User: The target is a DUF306 domain-containing protein from Rhodobacterales. Its site consists of exposed strands, adjoining loops and a helical patch.

Target sequence: MKVVWMAALMLAACVQTGQAGTEWVLASVDGTAVAYTATLSLADPGRVTGQAPCNRYFAEVTREGERFQMGLIGATRMACLQMQGEAAYFQALQGIETATETATVLVLSGAGHEMIFTPAAK

Starting minibinder: GNYYNYVPETVTLTVDKAKKEETIDYKDILVKLSYDSGIKVIYIYVYKNSDLDNPLEIEDINLTLSKDGKSINADIIVKVPQ

Computed backbone of the complex, before any changes:
């Protein structure tokens, strides 16, 4: 009668969290450390979401090996002192063609831009 | 606060228009899309029609470009206070 619970627990144990390292924080753009905070989440397959300097943003992404292609970015629209930095962030992100990912760094590059992200702290 | 999620019909922005904005009135909710073609960003604003000074919170945004590249479809989830 209790064997069913053990089978259910074993199925749950087979769901390993492969989502560690999906949350990223921007460190630099084009070799320059950023003075603002921006985040990038890859937790949803085929999507990028995050917090830009002023606004939350959402986009489709195509990933295949190291290929990384952003779709159109949808963003909220709040007034903010860092609007110029946010526009530059979105422009760099839209040019990305390649992602190289390790446990400790995500490097996005393309169209003459390089963006370096580190894992979100827990 | 008491909130509910509202899912309007898909909002379509035609990219071959001279205008870079669309505004859709869903009777109680106003949705505005603004396209910045220079950086390829769609800005989304949502309001209650009774309160145009206080934008509503957007829970989620999904954008789809049509296969012919002439339209952008936005599916959004809006948090609406009760």
């Amino acid at each position: 009668m209790k064997v069913v619970w053990m089978a259910a627990l074993m199925l749950a144990a087979c769901v390993q969290t492969g989502q560690a390292g999906t949350e990223w924080v921007l460190a630099s753009v084009d070799g320059t450390a950023v003075a603002y905070t921006a985040t990038l989440s890859l937790a949803d397959p085929g999507r990028v979401t995050g917090q830009a300097p002023c606004n939350r943003y959402f986009a489709e992404v195509t990933r295949e090996g190291e290929r990384f292609q952003m779709g159109l970015i949808g963003a909220t629209r709040m007034a903010c002192l860092q609007m110029q930095g946010e526009a530059a962030y979105f422009q760099a992100l839209q040019g990305i063609e390649t992602a190289t990912e390790t446990a400790t760094v995500l490097v996005l590059s393309g169209a003459g831009h390089e963006m370096i992200f580190t894992p979100a702290a827990k | 606060g008491n909130y509910y999620n509202y899912v309007p019909e898909t909002v379509t922005l035609t990219v071959d228009k001279a205008k870079k904005e669309e505004t859709i009135d869903y009777k109680d909710i106003l949705v505005k899309l603004s396209y910045d073609s220079g950086i390829k960003v769609i800005y989304i604003y949502v309001y209650k029609n009774s309160d145009l000074d206080n934008p509503l919170e957007i829970e989620d945004i999904n954008l789809t470009l049509s296969k012919d590249g002439k339209s952008i479809n936005a599916d959004i989830i809006v948090k609406v206070p009760q």

How do they meet?

Advisor: The binder's fourth strand pairs backbone to backbone with target Ile73 and Ala75, while its fifth runs past target Arg47, Arg56 and Phe58. All structures here are predicted, and every verdict on binding is computed from them rather than measured.

User: Each trial mutates the best binder so far, the parent sequence. What does Val41Tyr + Ile58Gln + Leu63Tyr do?

Advisor: It comes out far behind in the prediction. In the parent sequence, Val41 rests against target Ile73 and Phe90, Ile58 against target Thr76, and Leu63 against target Leu72. Tyrosines may be too bulky here, but the variant cannot be placed reliably, so its contacts are unknown.

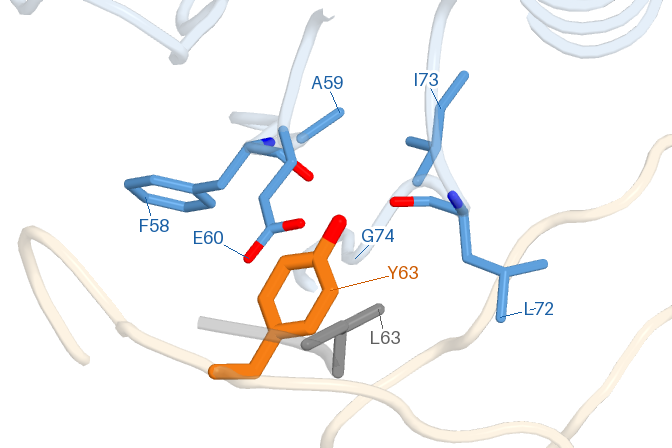
Leu63Tyr overlaid on the parent sequence's pose near target Leu72 and Gly74, with the old side chain gray, the new one orange and target residues blue. These views use one predicted model apiece and draw its polar contacts as dashes; the text goes by what most predictions agree on, which may be fewer bonds.

User: What about Ile42Leu?

Advisor: The calculation favors it, and it joins the parent sequence. Either residue makes backbone hydrogen bonds to target Ile73 and Ala75. Nearby, binder Ile39 gains a backbone hydrogen bond to target Gln94, while binder Lys40 stops packing against that residue. Moving the side chain's branch away from the backbone may let the fourth strand settle differently.

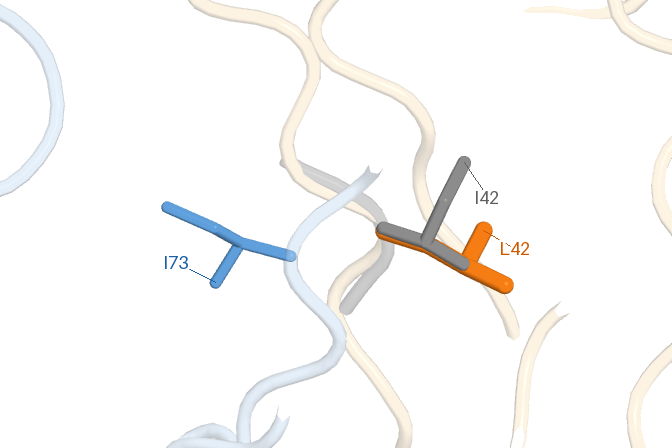
Ile42Leu beside target Ile73.

User: And Tyr43Asp + Glu59Gln + Leu63Arg?

Advisor: This is predicted to weaken binding greatly, and no dependable arrangement emerges. Tyr43 originally lies against target Ala75 and Arg77, Glu59 has a backbone hydrogen bond with target Arg56, and Leu63 covers target Leu72 and Gly74. Putting charges into packed positions could be costly, though no mutation is isolated.

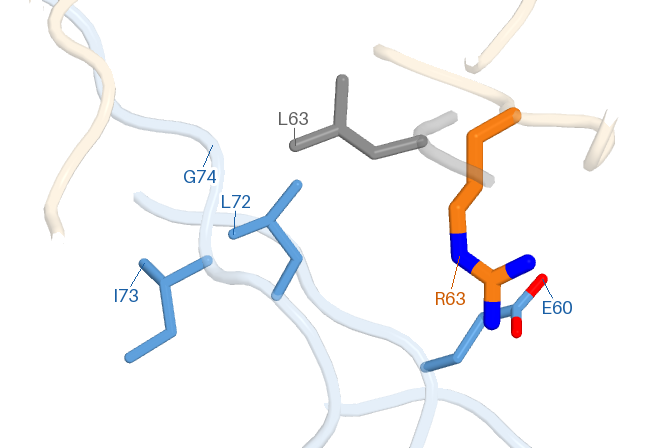
Leu63Arg overlaid on the parent sequence's pose near target Glu60 and Leu72.

User: How does Ile39Ser + Ile58Glu + Thr64Arg fare?

Advisor: It is strongly disfavored by the calculation. In the binder's loops, Ser39 loses isoleucine's packing against target Gln91, and Glu58 only grazes target Thr76. Backbone hydrogen bonds to target Arg56 disappear, as does one to target Ile73. Position 64 hardly reaches target Glu60 either way, so losing the hydrophobic loop residues seems the likelier cause.

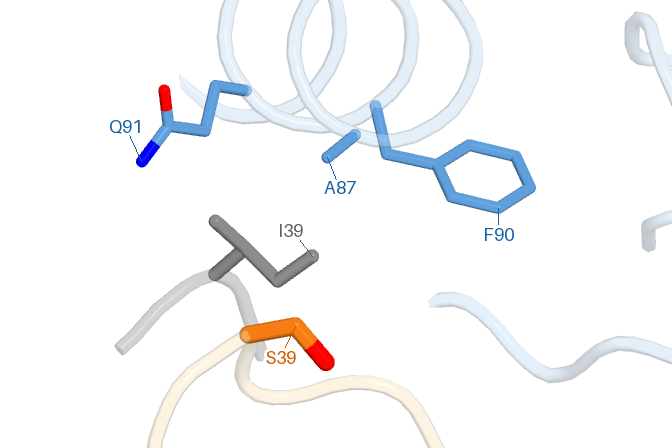
Ile39Ser near target Ala87, Phe90 and Gln91.

User: What happens with Asp60Gln?

Advisor: It is predicted to be very harmful. Asp60, on the fifth strand, forms a salt bridge with target Arg47, which neutral glutamine merely brushes. Binder Glu59 and Ile61 also lose their backbone hydrogen bonds to target Arg56 and Arg47, suggesting that the charge pair holds this stretch in place.

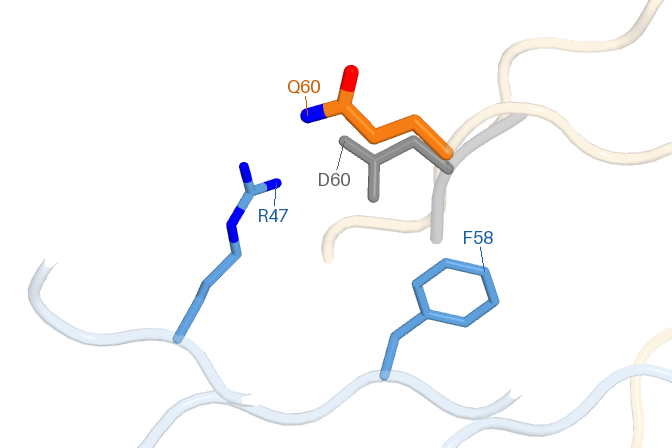
Asp60Gln beside target Arg47 and Phe58.

User: And Leu42Asn + Ile58Glu + Ile61Met?

Advisor: The prediction puts it far behind, with no trustworthy placement. The mutations affect the paired strand at Leu42, the loop contact with target Thr76, and Ile61's seat on target Phe58, Gly74 and Ala75. Added polarity or altered shape could each be responsible.

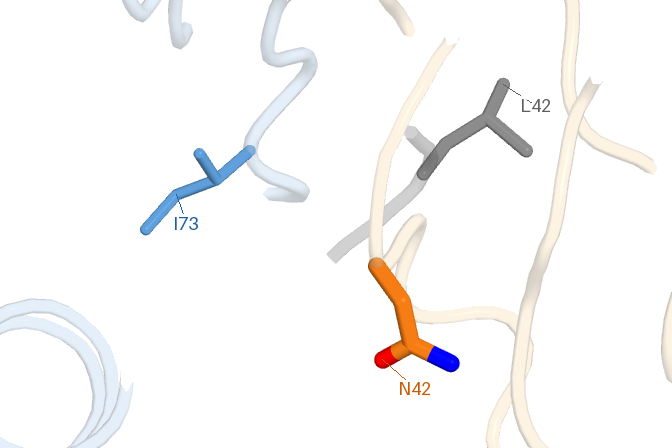
Leu42Asn overlaid on the parent sequence's pose beside target Ile73.

User: What does Lys40Asn + Tyr43Ser + Asp60Tyr do?

Advisor: Predicted binding weakens sharply. Asn40 keeps the backbone pairing with target Ile73 but loses the hydrogen bond to target Gln94. Ser43 leaves target Ala75 and hydrogen-bonds to target Arg77. Tyr60 cannot form the salt bridge, and binder Ile61 loses some packing. Given Asp60Gln, the missing charge is a plausible cause.

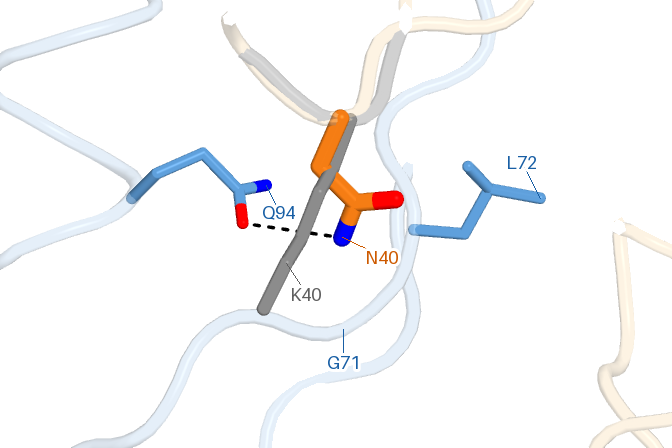
Lys40Asn near target Leu72 and Gln94.

User: How about Thr14Glu + Tyr43Ser + Ile61Ala?

Advisor: It comes out behind in the prediction. Position 14 has no lasting target contact, and Ser43 still meets target Arg77. Ala61 retains target Phe58 but no longer reaches target Gly74 and Ala75, perhaps leaving a gap that isoleucine fills. Binder Lys40 also loses its pairing with target Ile73.

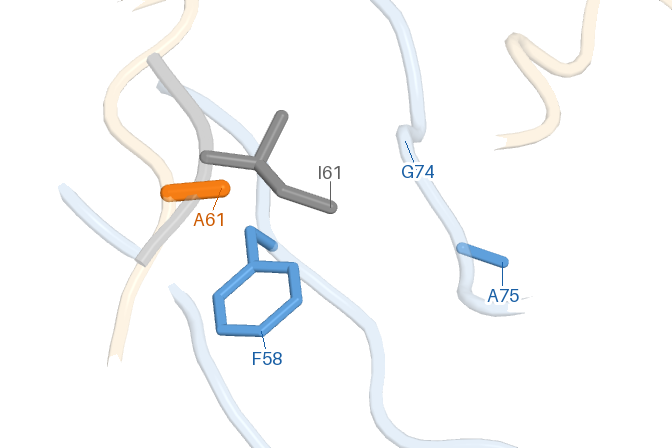
Ile61Ala near target Phe58, Gly74 and Ala75.

User: And Tyr35Trp + Tyr43Ser + Tyr45Ala?

Advisor: This is predicted to strengthen binding, and all three enter the parent sequence. Trp35 touches target Leu72 less than tyrosine does. Ser43 and Ala45 still pack against target Arg77, which loses its hydrogen bond to binder Tyr45 and gains one to binder Ser34. Binder Glu59 lets go of target Arg56. Smaller fourth-strand residues may give target Arg77 room, but the credit belongs to the set.

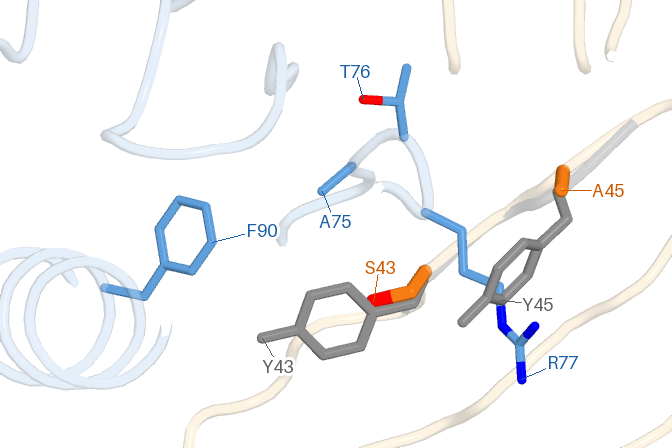
Tyr43Ser + Tyr45Ala near target Ala75, Thr76 and Arg77.

User: What about Leu42Ile + Ile58Met + Glu59Leu?

Advisor: The calculation heavily disfavors it. Ile42 preserves the strand pairing, Met58 keeps target Thr76 but loses target Phe58, and position 59 remains peripheral. Binder Ser34 and Ile39 lose their hydrogen bonds to the target. Undoing Ile42Leu probably contributes.

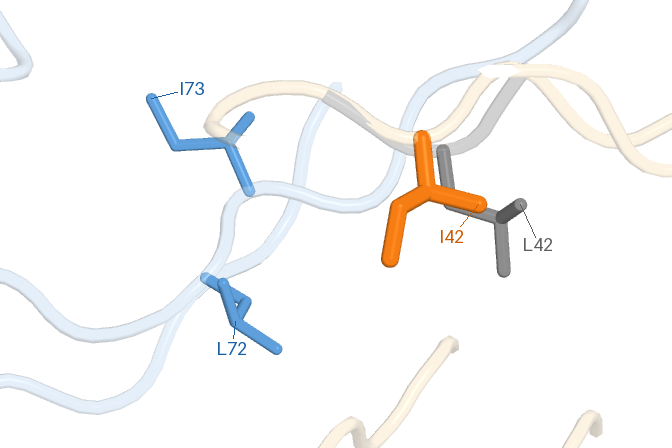
Leu42Ile beside target Leu72 and Ile73.

User: How does Val41Leu + Glu59Phe + Leu63Ile fare?

Advisor: It falls far behind in the prediction. Leu41 meets target Ile73 and Phe90 as valine does, Phe59 only skims the surface, and Ile63 keeps target Leu72 but loses target Gly74. The hydrogen bonds from binder Ser34 and Ile39 vanish again. Shape may matter here as well as hydrophobicity.

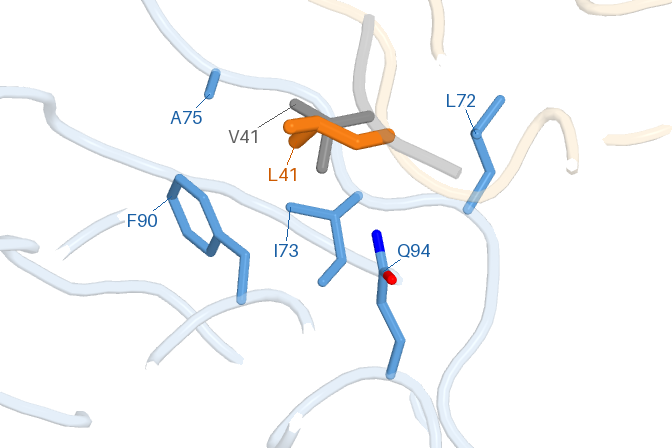
Val41Leu near target Ile73 and Phe90.

User: What happens with Asn62Arg?

Advisor: It is predicted to be harmless but no help, so the parent sequence stays. On the fifth strand, a hydrogen bond to target Arg47 gives way to packing against it, and binder Ser34 loses its bond to target Arg77. The packing may offset these losses and the closeness of two positive charges.

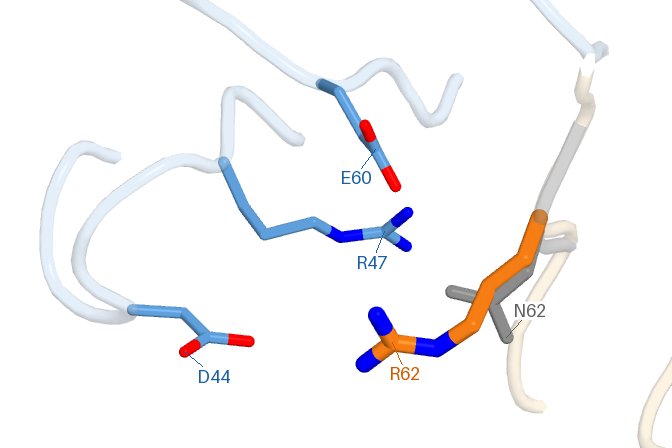
Asn62Arg near target Asp44, Arg47 and Glu60.

User: And Ile29Leu + Asn62Arg + Leu65Ile?

Advisor: This comes out ahead in the prediction and becomes the parent sequence. Arg62 again lies against target Arg47, position 65 packs against target Leu72 before and after, and third-strand position 29 makes no consistent target contact. Since Asn62Arg alone is neutral, the other mutations probably matter, separately or in combination, but their contacts do not show how.

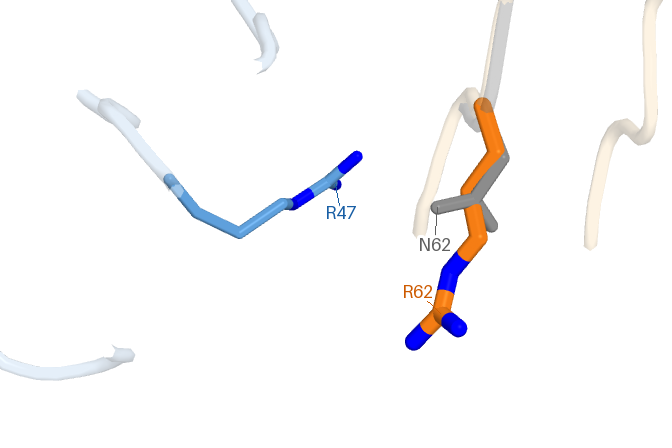
Asn62Arg beside target Arg47.

User: What does Ser43Gln do?

Advisor: Predicted binding is essentially unchanged, and serine stays. Both side chains rest against target Arg77, so the longer polar group appears to add little.

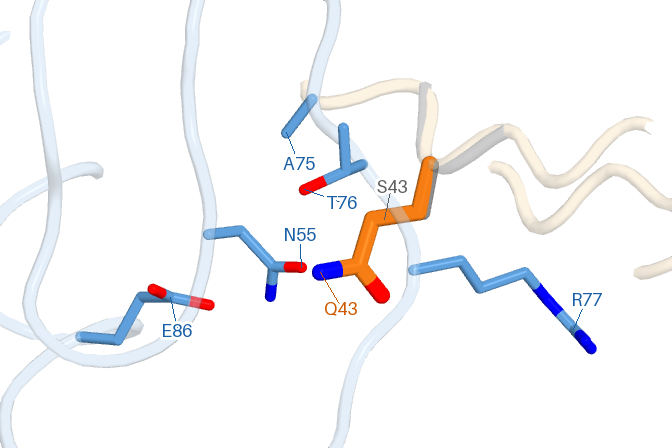
Ser43Gln near target Ala75 and Arg77.

User: How about Leu13Ile + Trp35Tyr + Lys40Gly?

Advisor: It comes out level in the prediction and is not kept. Position 13 is off the interface, and either ring at 35 only grazes target Leu72. Gly40 gives up packing on target Leu72 yet keeps the backbone hydrogen bonds to target Ile73 and Gln94, suggesting that the backbone matters most there.

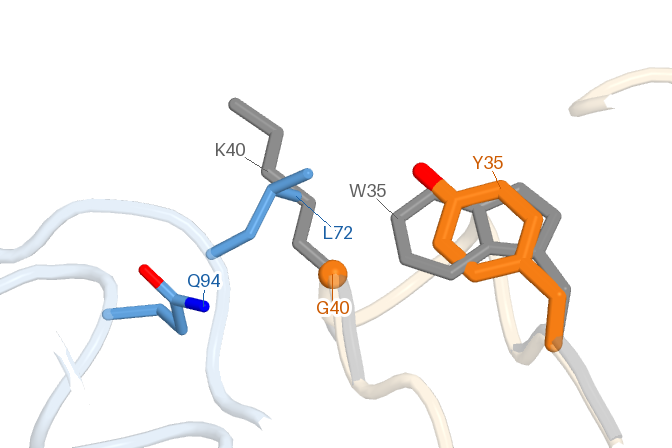
Lys40Gly + Trp35Tyr near target Leu72 and Gln94.

User: And Leu13Ile + Lys40Leu + Lys48Asp?

Advisor: The calculation shows no real preference, so the parent sequence stands. Positions 13 and 48 have no stable target contact. Leu40 shifts its packing from target Leu72 to target Gln94 with the same backbone bonds, again suggesting a tolerant position.

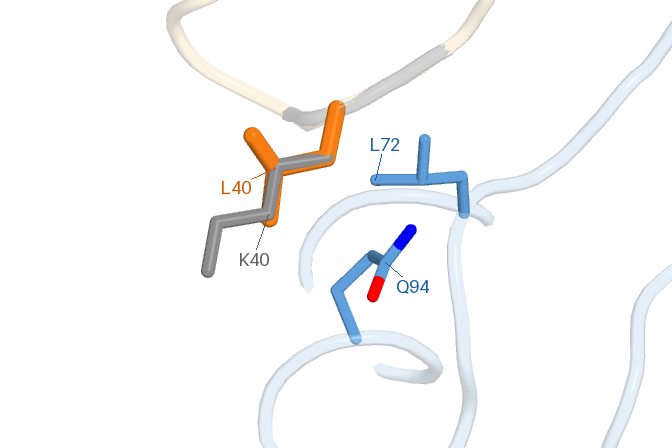
Lys40Leu near target Leu72 and Gln94.

User: Which design is best overall, and what does this target want?

Advisor: The best carries Ile29Leu + Tyr35Trp + Ile42Leu + Tyr43Ser + Tyr45Ala + Asn62Arg + Leu65Ile. It comes out far ahead of the start in the prediction, with a confidently modelled interface.

Final sequence: GNYYNYVPETVTLTVDKAKKEETIDYKDLLVKLSWDSGIKVLSIAVYKNSDLDNPLEIEDIRLTISKDGKSINADIIVKVPQ

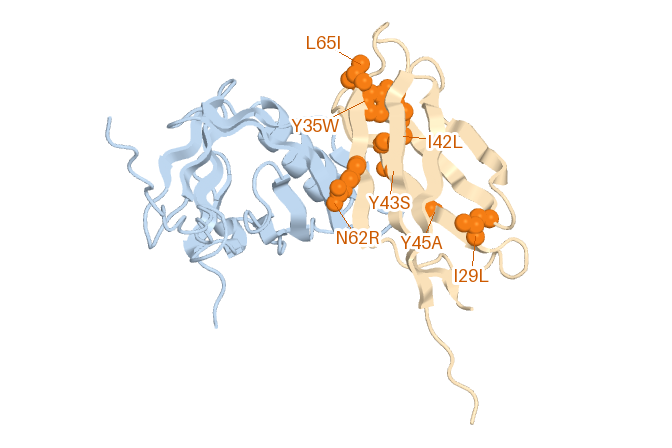
The whole final complex, with the target pale blue, the binder pale orange and side chains that differ from the start as orange spheres.

The predictions favor a binder strand whose residues 40, 42 and 44 pair with the backbone of target Ile73, Ala75 and Arg77, with leucine preferred over isoleucine at 42. The clearest side-chain preference is for binder Asp60 opposite target Arg47.

They also favor keeping binder Ile39 and Val41 against the helical patch, Ile58 and Ile61 on target Phe58, and Leu63 on target Leu72, though that evidence comes from combined mutations. Around target Arg77, the favored design has small residues at 43 and 45, a hydrogen bond from binder Ser34 and a salt bridge from binder Glu21.

Binder positions 40, 43 and 62 tolerate some variety. The calculations argue against removing the charge at 60, and against combinations that shrink, enlarge or add polarity to the hydrophobic contacts at 39, 41, 58, 61 and 63.